Client: The target is a tautomerase cis-CaaD-like domain-containing protein from Opisthokonta.

Target sequence: MSQSTVCITLYIFRGNPDFYFARHVLAYFTSPEDPGFHETVHAQHEDEGDPWKVDRIHRRVDWALSATYLSHVNVGAVKVWKGREMEPVNVVAATPVEGREKMSDWNCQTFILEGLQALVSEGIRRWSGMTLLKGS

Starting binder: MMSPEGEEALFYLEFFAELLFGGSEEAERDIEAFLDEVRRRFPNNVSPAPSPDSPEGGMRIAFDSSEQADEFFDYLLDLQRRQARR

The predicted pose of the binder on its target:
């Protein structure tokens, strides 16, 4: 039974106006063992006060080409059994968003941090610890 | 055949600092304060993480338990939420 690596990159985009809390962030998942594996997860809403929803994109996107691209952060990677590459994506995507539009201190960045928290906790329980590979 | 590849779970702390504080006029000060506080709160979990591409190195944090990881992320979440009040 072989392992696959799921690499996690956070892309950060400028707000308008651009200040810390106005910045948008998404998680981009790839796998060196499966060049066709490309997943994007983030929380979005249409206007201030509207309900948040989890948005998923199942194709390659070069997020650095976005007009509002600011930077990206290679957080690391998670090891999974081959064929289970979607599991870490699903953990992050399961982050609760219902009712969050009522919280003035919750946004898409909060979604990502809560998702990474869940991913680390799940990895520790499954594997006696989650191993993150160094980013490039 | 399943096992970790020999590295602990780790996060490069400067990467979270970019998310939390990047692009401000005070970013350098805020990043230094963040790293000092993480070292204070998690003294046994933080280590240097230099690389050939970044010889000045960064910091990494690794966790022994889900409870410890939750403490770290709760701290990050607190810092992120404070941005809403700036």
């Amino acid at each position: 039974m072989s392992q696959s690596t799921v690499c996690i990159t956070l892309y950060i985009f400028r707000g308008n106006p651009d200040f810390y809390f106005a910045r948008h962030v998404l998680a981009y998942f790839t796998s060196p063992e499966d060049p066709g594996f490309h997943e994007t997860v983030h929380a979005q809403h249409e206007d201030e006060g509207d309900p948040w929803k989890v948005d998923r994109i199942h194709r390659r996107v070069d997020w650095a080409l976005s007009a509002t691209y600011l930077s990206h952060v290679n957080v690391g990677a998670v090891k999974v059994w081959k064929g289970r590459e979607m599991e870490p994506v699903n953990v992050v995507a399961a982050t609760p968003v219902e009712g969050r539009e009522k919280m003035s201190d919750w946004n898409c960045q909060t979604f990502i941090l809560e998702g990474l928290q869940a991913l680390v906790s799940e990895g520790i329980r499954r594997w006696s610890g989650m191993t993150l590979l160094k980013g490039s | 055949m399943m096992s970790p590849e020999g590295e602990e779970a780790l996060f490069y702390l400067e990467f979270f600092a970019e998310l939390l504080f990047g692009g401000s006029e005070e970013a350098e000060r805020d990043i230094e304060a963040f790293l000092d506080e993480v070292r204070r709160r998690f003294p046994n979990n933080v280590s240097p993480a230099p690389s050939p591409d970044s010889p000045e190195g960064g910091m990494r944090i690794a966790f022994d338990s889900s409870e410890q990881a939750d403490e770290f992320f709760d701290y990050l979440l607190d810092l992120q939420r404070r941005q809403a009040r700036r």

Consultant: All structures and rankings here are computed predictions, untested by experiment.

Client: The first trial is R81->Y, in the binder's third helix, where arginine rests against target D105.

Consultant: It ranks lower. Tyrosine keeps D105, reaches target T110 and hydrogen-bonds to E114, but the binder shifts and its F21 and S24 lose hydrogen bonds to target Y20. Removing a positive charge beside D105 may also hurt.

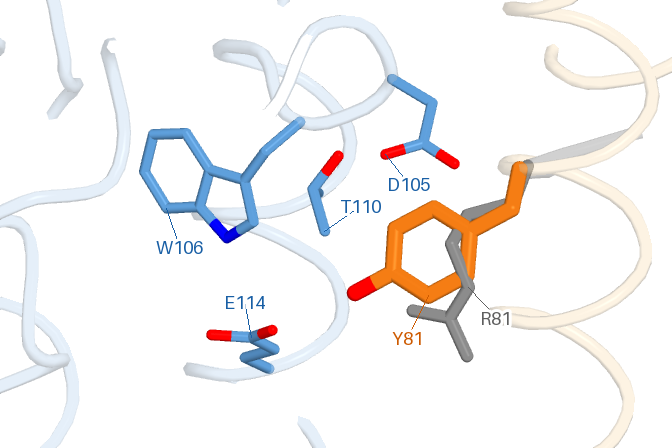
R81->Y in close-up, with the old side chain gray, the new one orange, and target D105, T110 and E114 blue. Only one of the repeated predictions is pictured each time, with dashes for its possible hydrogen bonds; the discussion ignores those that don't recur across predictions.

Client: What about S66->A, L77->F and R81->S? S66 touches target S121, L77 lies against T110, L113 and E114, and R81 meets D105.

Consultant: Together they rank lower. F77 adds target Q117 and S81 hydrogen-bonds to D105, but A66 only grazes the surface and binder D70 loses its bond to S121. No single mutation can be blamed.

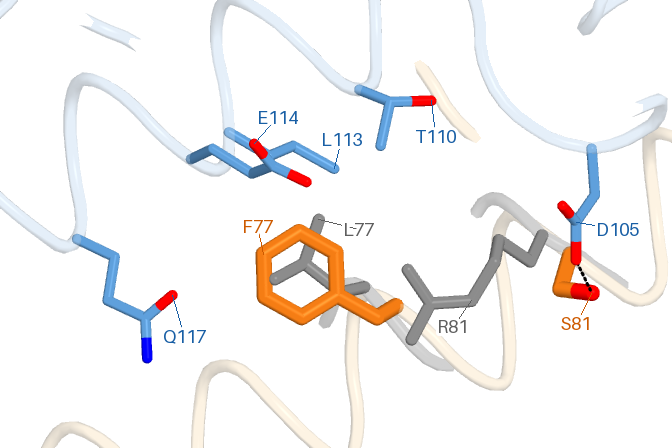
L77->F and R81->S with target D105, T110, L113, E114 and Q117.

Client: And E7->R with F21->M? E7 grazes target T131 and L133, while binder F21 has a backbone hydrogen bond to target Y20.

Consultant: The ranking is essentially unchanged. R7 finds no steady partner, and M21 leans on Y20. Neither original side chain seems critical.

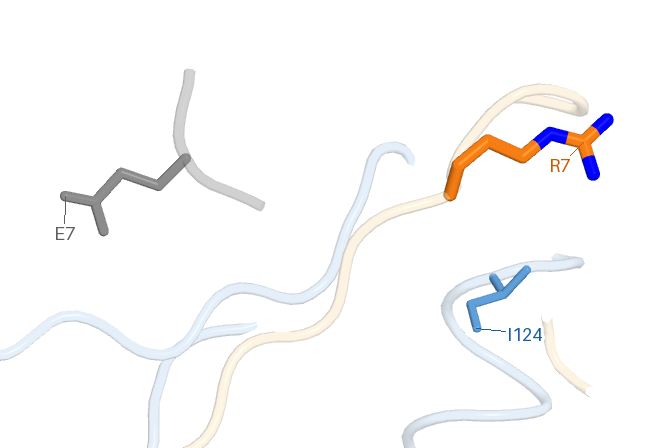
E7->R near target I124, with the old binder overlaid on the new pose.

Client: Next come Q80->S and Q83->P. Q80 hydrogen-bonds to target N107, Q109 and T110, whereas Q83 skims target Y20 and F21.

Consultant: This ranks far lower, with no reliable placement of the binder. Serine may be too short for that polar network, and proline may disrupt the helix.

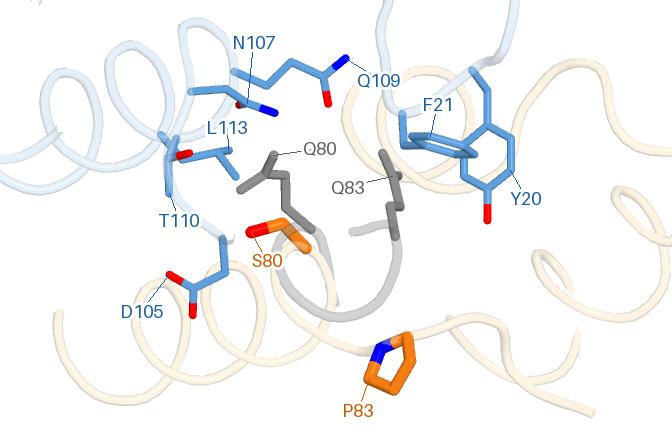
Q80->S and Q83->P with target Y20, F21, N107, Q109 and T110.

Client: How does A84->I fare? The alanine, late in the third helix, touches target D105.

Consultant: It ranks higher and becomes the current lead. Isoleucine spans target D105, W106 and N107, so its larger nonpolar side chain probably covers surface that alanine cannot reach. In the shifted pose, binder R81 also hydrogen-bonds to D105's backbone.

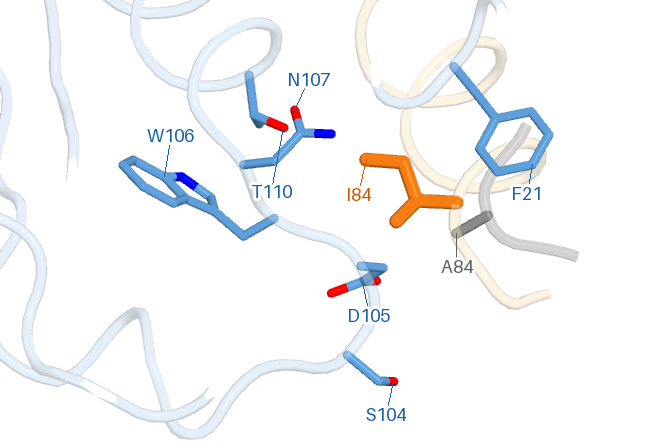
A84->I with target D105, W106 and N107.

Client: Onto that lead go E8->Q, F11->L and R81->P. E8 has no steady partner, F11 sits on target V75, and R81 now forms a salt bridge with D105.

Consultant: The design drops far lower. Q8 reaches target V78, but L11 makes only glancing contact and I84 loses W106 and N107. Proline cannot form the salt bridge and may bend the helix, making it a plausible cause.

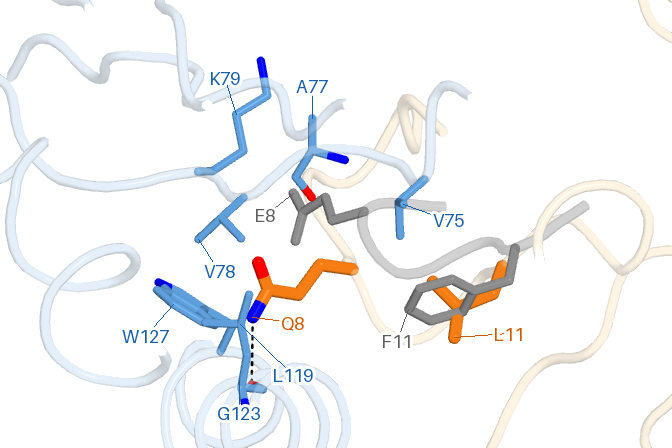
F11->L and E8->Q with target V75 and V78.

Client: What of F16->H and L77->A? F16, in the first helix, contacts target L113 and L116; L77 covers T110, L113 and E114.

Consultant: They rank far lower. H16 moves to target V73, and A77 has no lasting contact. Both mutations take hydrophobic cover from L113, which likely matters.

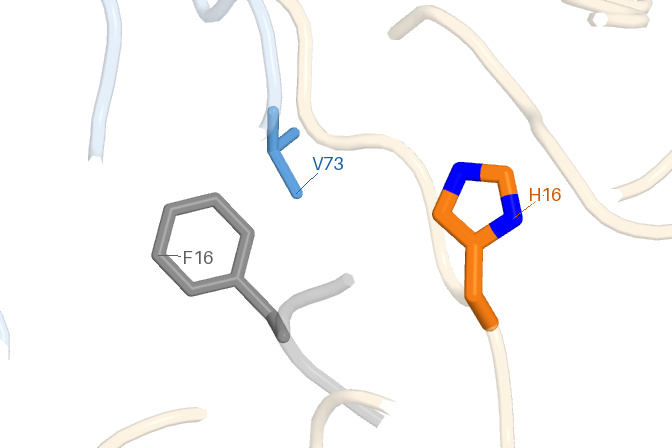
F16->H near target V73, with the old binder overlaid on the new pose.

Client: Does G22->Q matter? This loop glycine brushes target Y20 and R23.

Consultant: It ranks about level, so the lead stays. Glutamine touches the same residues just as lightly, suggesting a tolerant edge position.

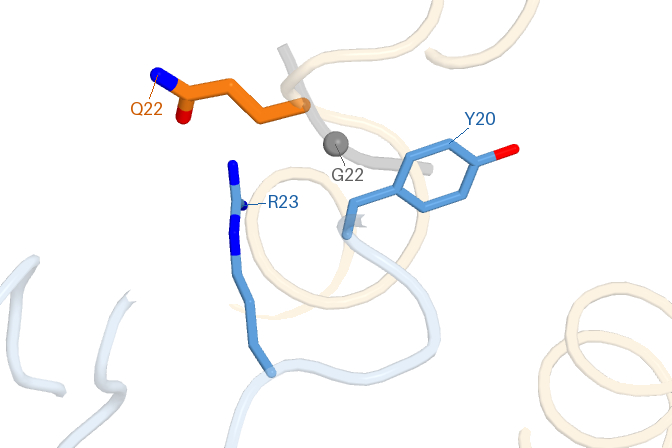
G22->Q with target Y20 and R23.

Client: Then L76->A and R81->E? L76 grazes target L113, and R81 pairs with D105.

Consultant: That pair lands far lower. A76 still grazes L113, but E81 puts a negative charge beside D105. Repulsion replacing attraction is the likeliest explanation, though the mutations come together.

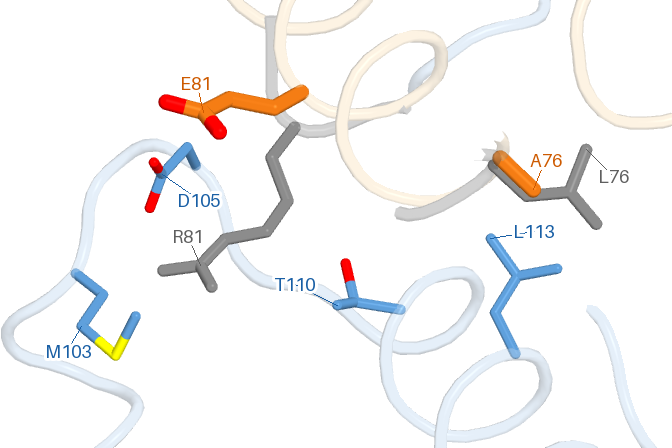
R81->E and L76->A with target D105 and L113.

Client: Consider D74->N, L77->E and R81->L. D74 hydrogen-bonds to target Q117, L77 lies over T110, L113 and E114, and R81 has its salt bridge.

Consultant: The ranking is far lower, and the pose too uncertain to read. Glutamate would presumably suit neither nonpolar L113 nor acidic E114, and leucine offers D105 no charge.

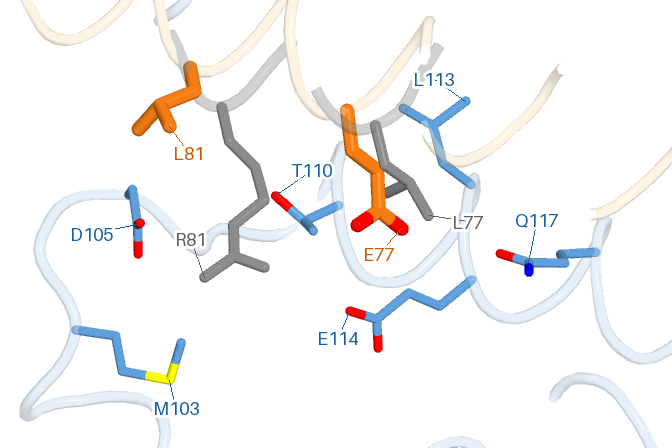
L77->E and R81->L with target D105, T110, L113 and E114.

Client: Another trial combines F11->L, S66->T, F73->L and L76->F. On the target, F11 meets V75, S66 meets S121, F73 covers L116, Q117 and V120, and L76 skims L113.

Consultant: It comes out far lower. T66 adds target I124 and F76 settles on L113, but L73 loses L116 and L11 has no steady partner. Losing the original aromatic rings may outweigh those gains.

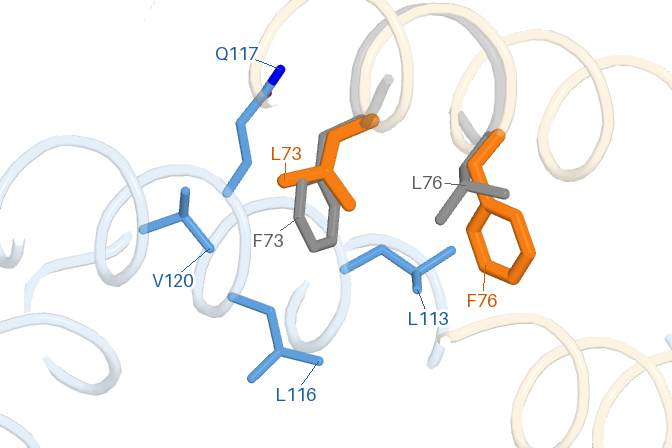
F73->L and L76->F with target L113, L116, Q117 and V120.

Client: And R85->Y? That arginine, near the binder's end, has no steady target contact.

Consultant: Tyrosine ranks lower. It reaches target S104 and D105, but the pose moves, separating binder F63 from target V120 and breaking Q83's hydrogen bond to target Y20. A positive charge may suit the area around D105 better.

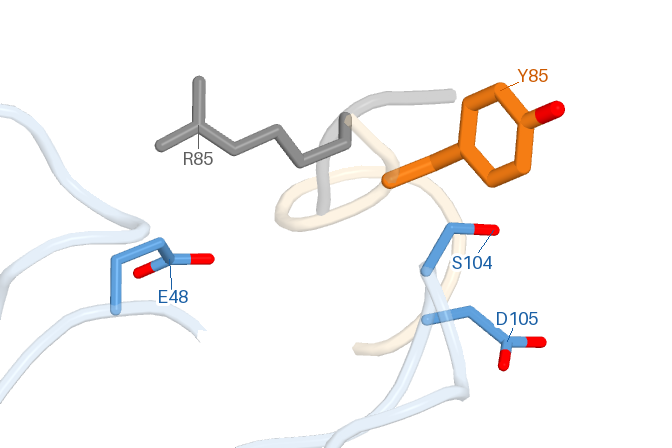
R85->Y with target E48, S104 and D105.

Client: What happens with F11->Y, F21->I, F73->M and R81->Y? Their present target partners are V75 for F11, Y20 faintly for F21, L116, Q117 and V120 for F73, and D105 for R81.

Consultant: They rank far lower, without a dependable pose. R81->Y is already unfavorable alone in the starting binder; the other mutations' shares are unknown.

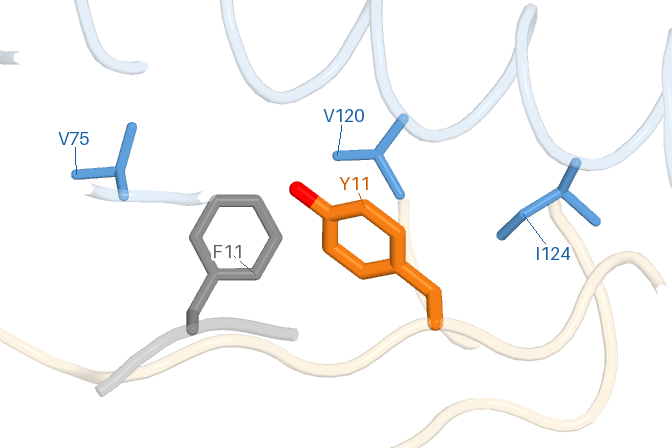
F11->Y near target V75, V120 and I124, with the variant overlaid on the earlier pose.

Client: Now S54->D and D70->N. Loop residue S54 has no steady partner, while D70 hydrogen-bonds to target Q117 and S121.

Consultant: These rank higher and join the current lead. D54 makes no stable contact, and N70 keeps the bond to S121 and the backbone bond to Q117. The contacts do not explain the gain.

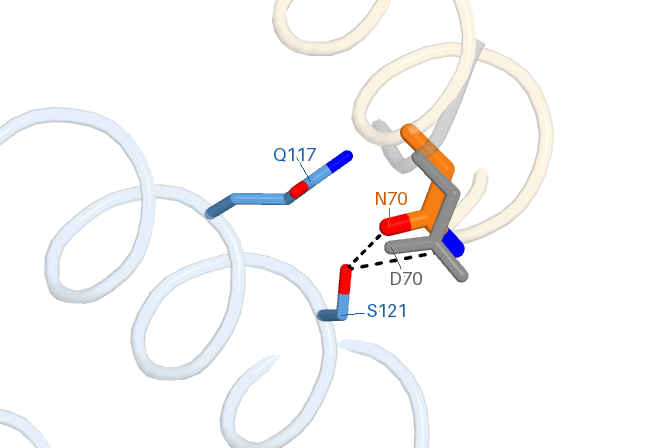
D70->N with target Q117 and S121.

Client: How about F15->M, S66->T and Q80->N? F15 contacts target L10, I12, H72 and V73, S66 touches S121, and Q80 bonds to N107, Q109 and T110.

Consultant: The combination ranks higher, so all three carry forward. M15 lies on target V73 and V75, T66 keeps S121, and N80 still bonds to Q109 and T110. The first helix gains contacts with target T131 and K134, so its repositioning may help, though no mutation is isolated.

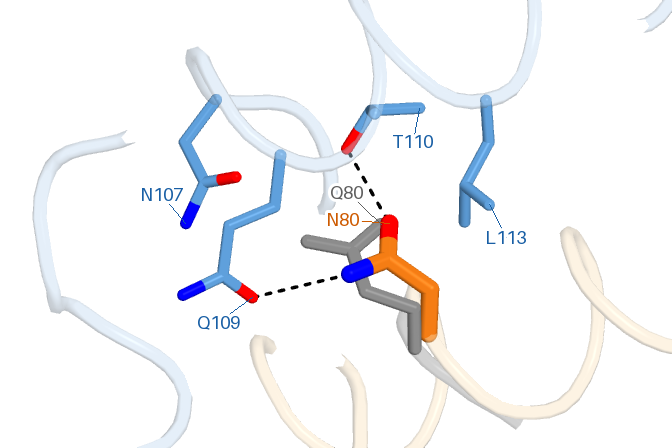
Q80->N with target N107, Q109, T110 and L113.

Client: Take G6->A, P55->D, E56->D and Y75->L. G6 brushes target S128, and the others lack steady contacts.

Consultant: This ranks higher and becomes the current lead. Of the new residues, only D56 even grazes the target, at K134. Binder L13 and F16 gain target L132 and F16 gains L10, while F11 leaves V75 and V120. The benefit is probably indirect, perhaps through alanine steadying the first helix.

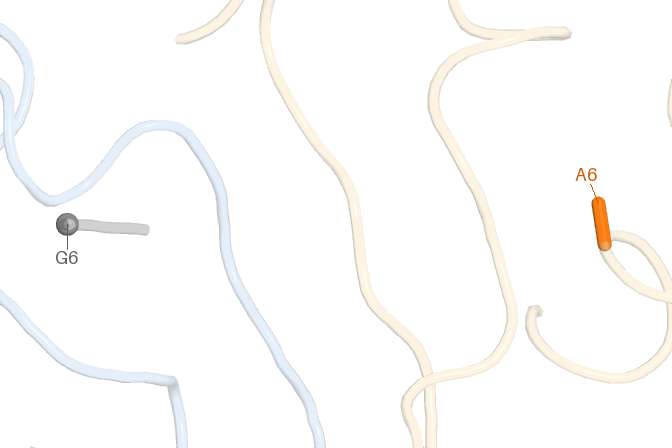
G6->A, with the old binder overlaid on the new pose and no target residue close enough to draw.

Client: And R60->E? This strand residue lightly touches target M130 and T131.

Consultant: The ranking holds about steady, and the mutation is not kept. Glutamate makes the same faint contacts, so charge seems unimportant here.

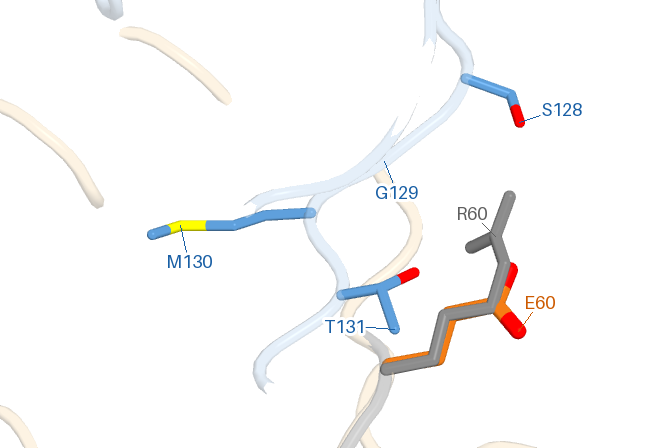
R60->E with target S128, G129, M130 and T131.

Client: Which design is best overall?

Consultant: The lead carrying G6->A, F15->M, S54->D, P55->D, E56->D, S66->T, D70->N, Y75->L, Q80->N and A84->I. It ranks far higher than the start, with a confidently predicted interface.

Final binder: MMSPEAEEALFYLEMFAELLFGGSEEAERDIEAFLDEVRRRFPNNVSPAPSPDDDDGGMRIAFDSTEQANEFFDLLLDLNRRQIRR

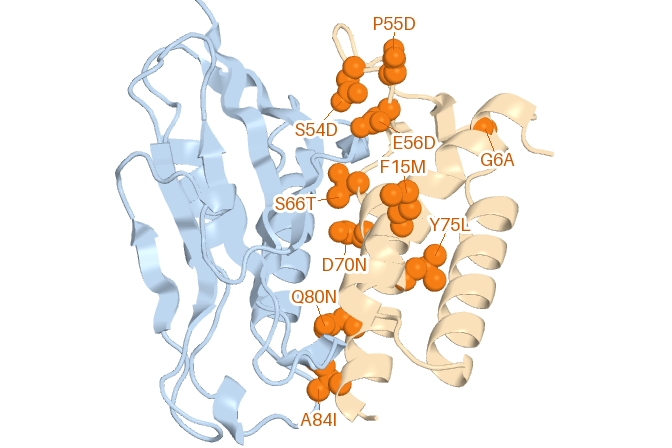
The final complex, with the target pale blue, the binder pale orange, and side chains that differ from the start as orange spheres.

Client: What does this target want from a binder?

Consultant: The predictions favor a helix laid along target T110 to S121. Binder F73 and L77 supply hydrophobic cover over L113 and L116, while polar N70, D74 and N80 hydrogen-bond to S121, Q117 and T110. Near target D105 they favor arginine at 81 and 85, with isoleucine at 84 reaching W106 and N107; that isoleucine is the only gain traced to a single mutation.

Nonpolar binder L13, F16, L19 and L20 cover target strand residues including L10, I12, V25 and L132. Binder M59, I61 and F63 pair backbone to backbone with target L132, M130 and S128, though no trial mutates them.

The predictions disfavor proline in the third helix, acidic residues at 77 or 81, replacing either terminal-region arginine with tyrosine, and shrinking the hydrophobic side chains at 16, 73 and 77. Most of those warnings rest on combined mutations, so they are less certain for any one position.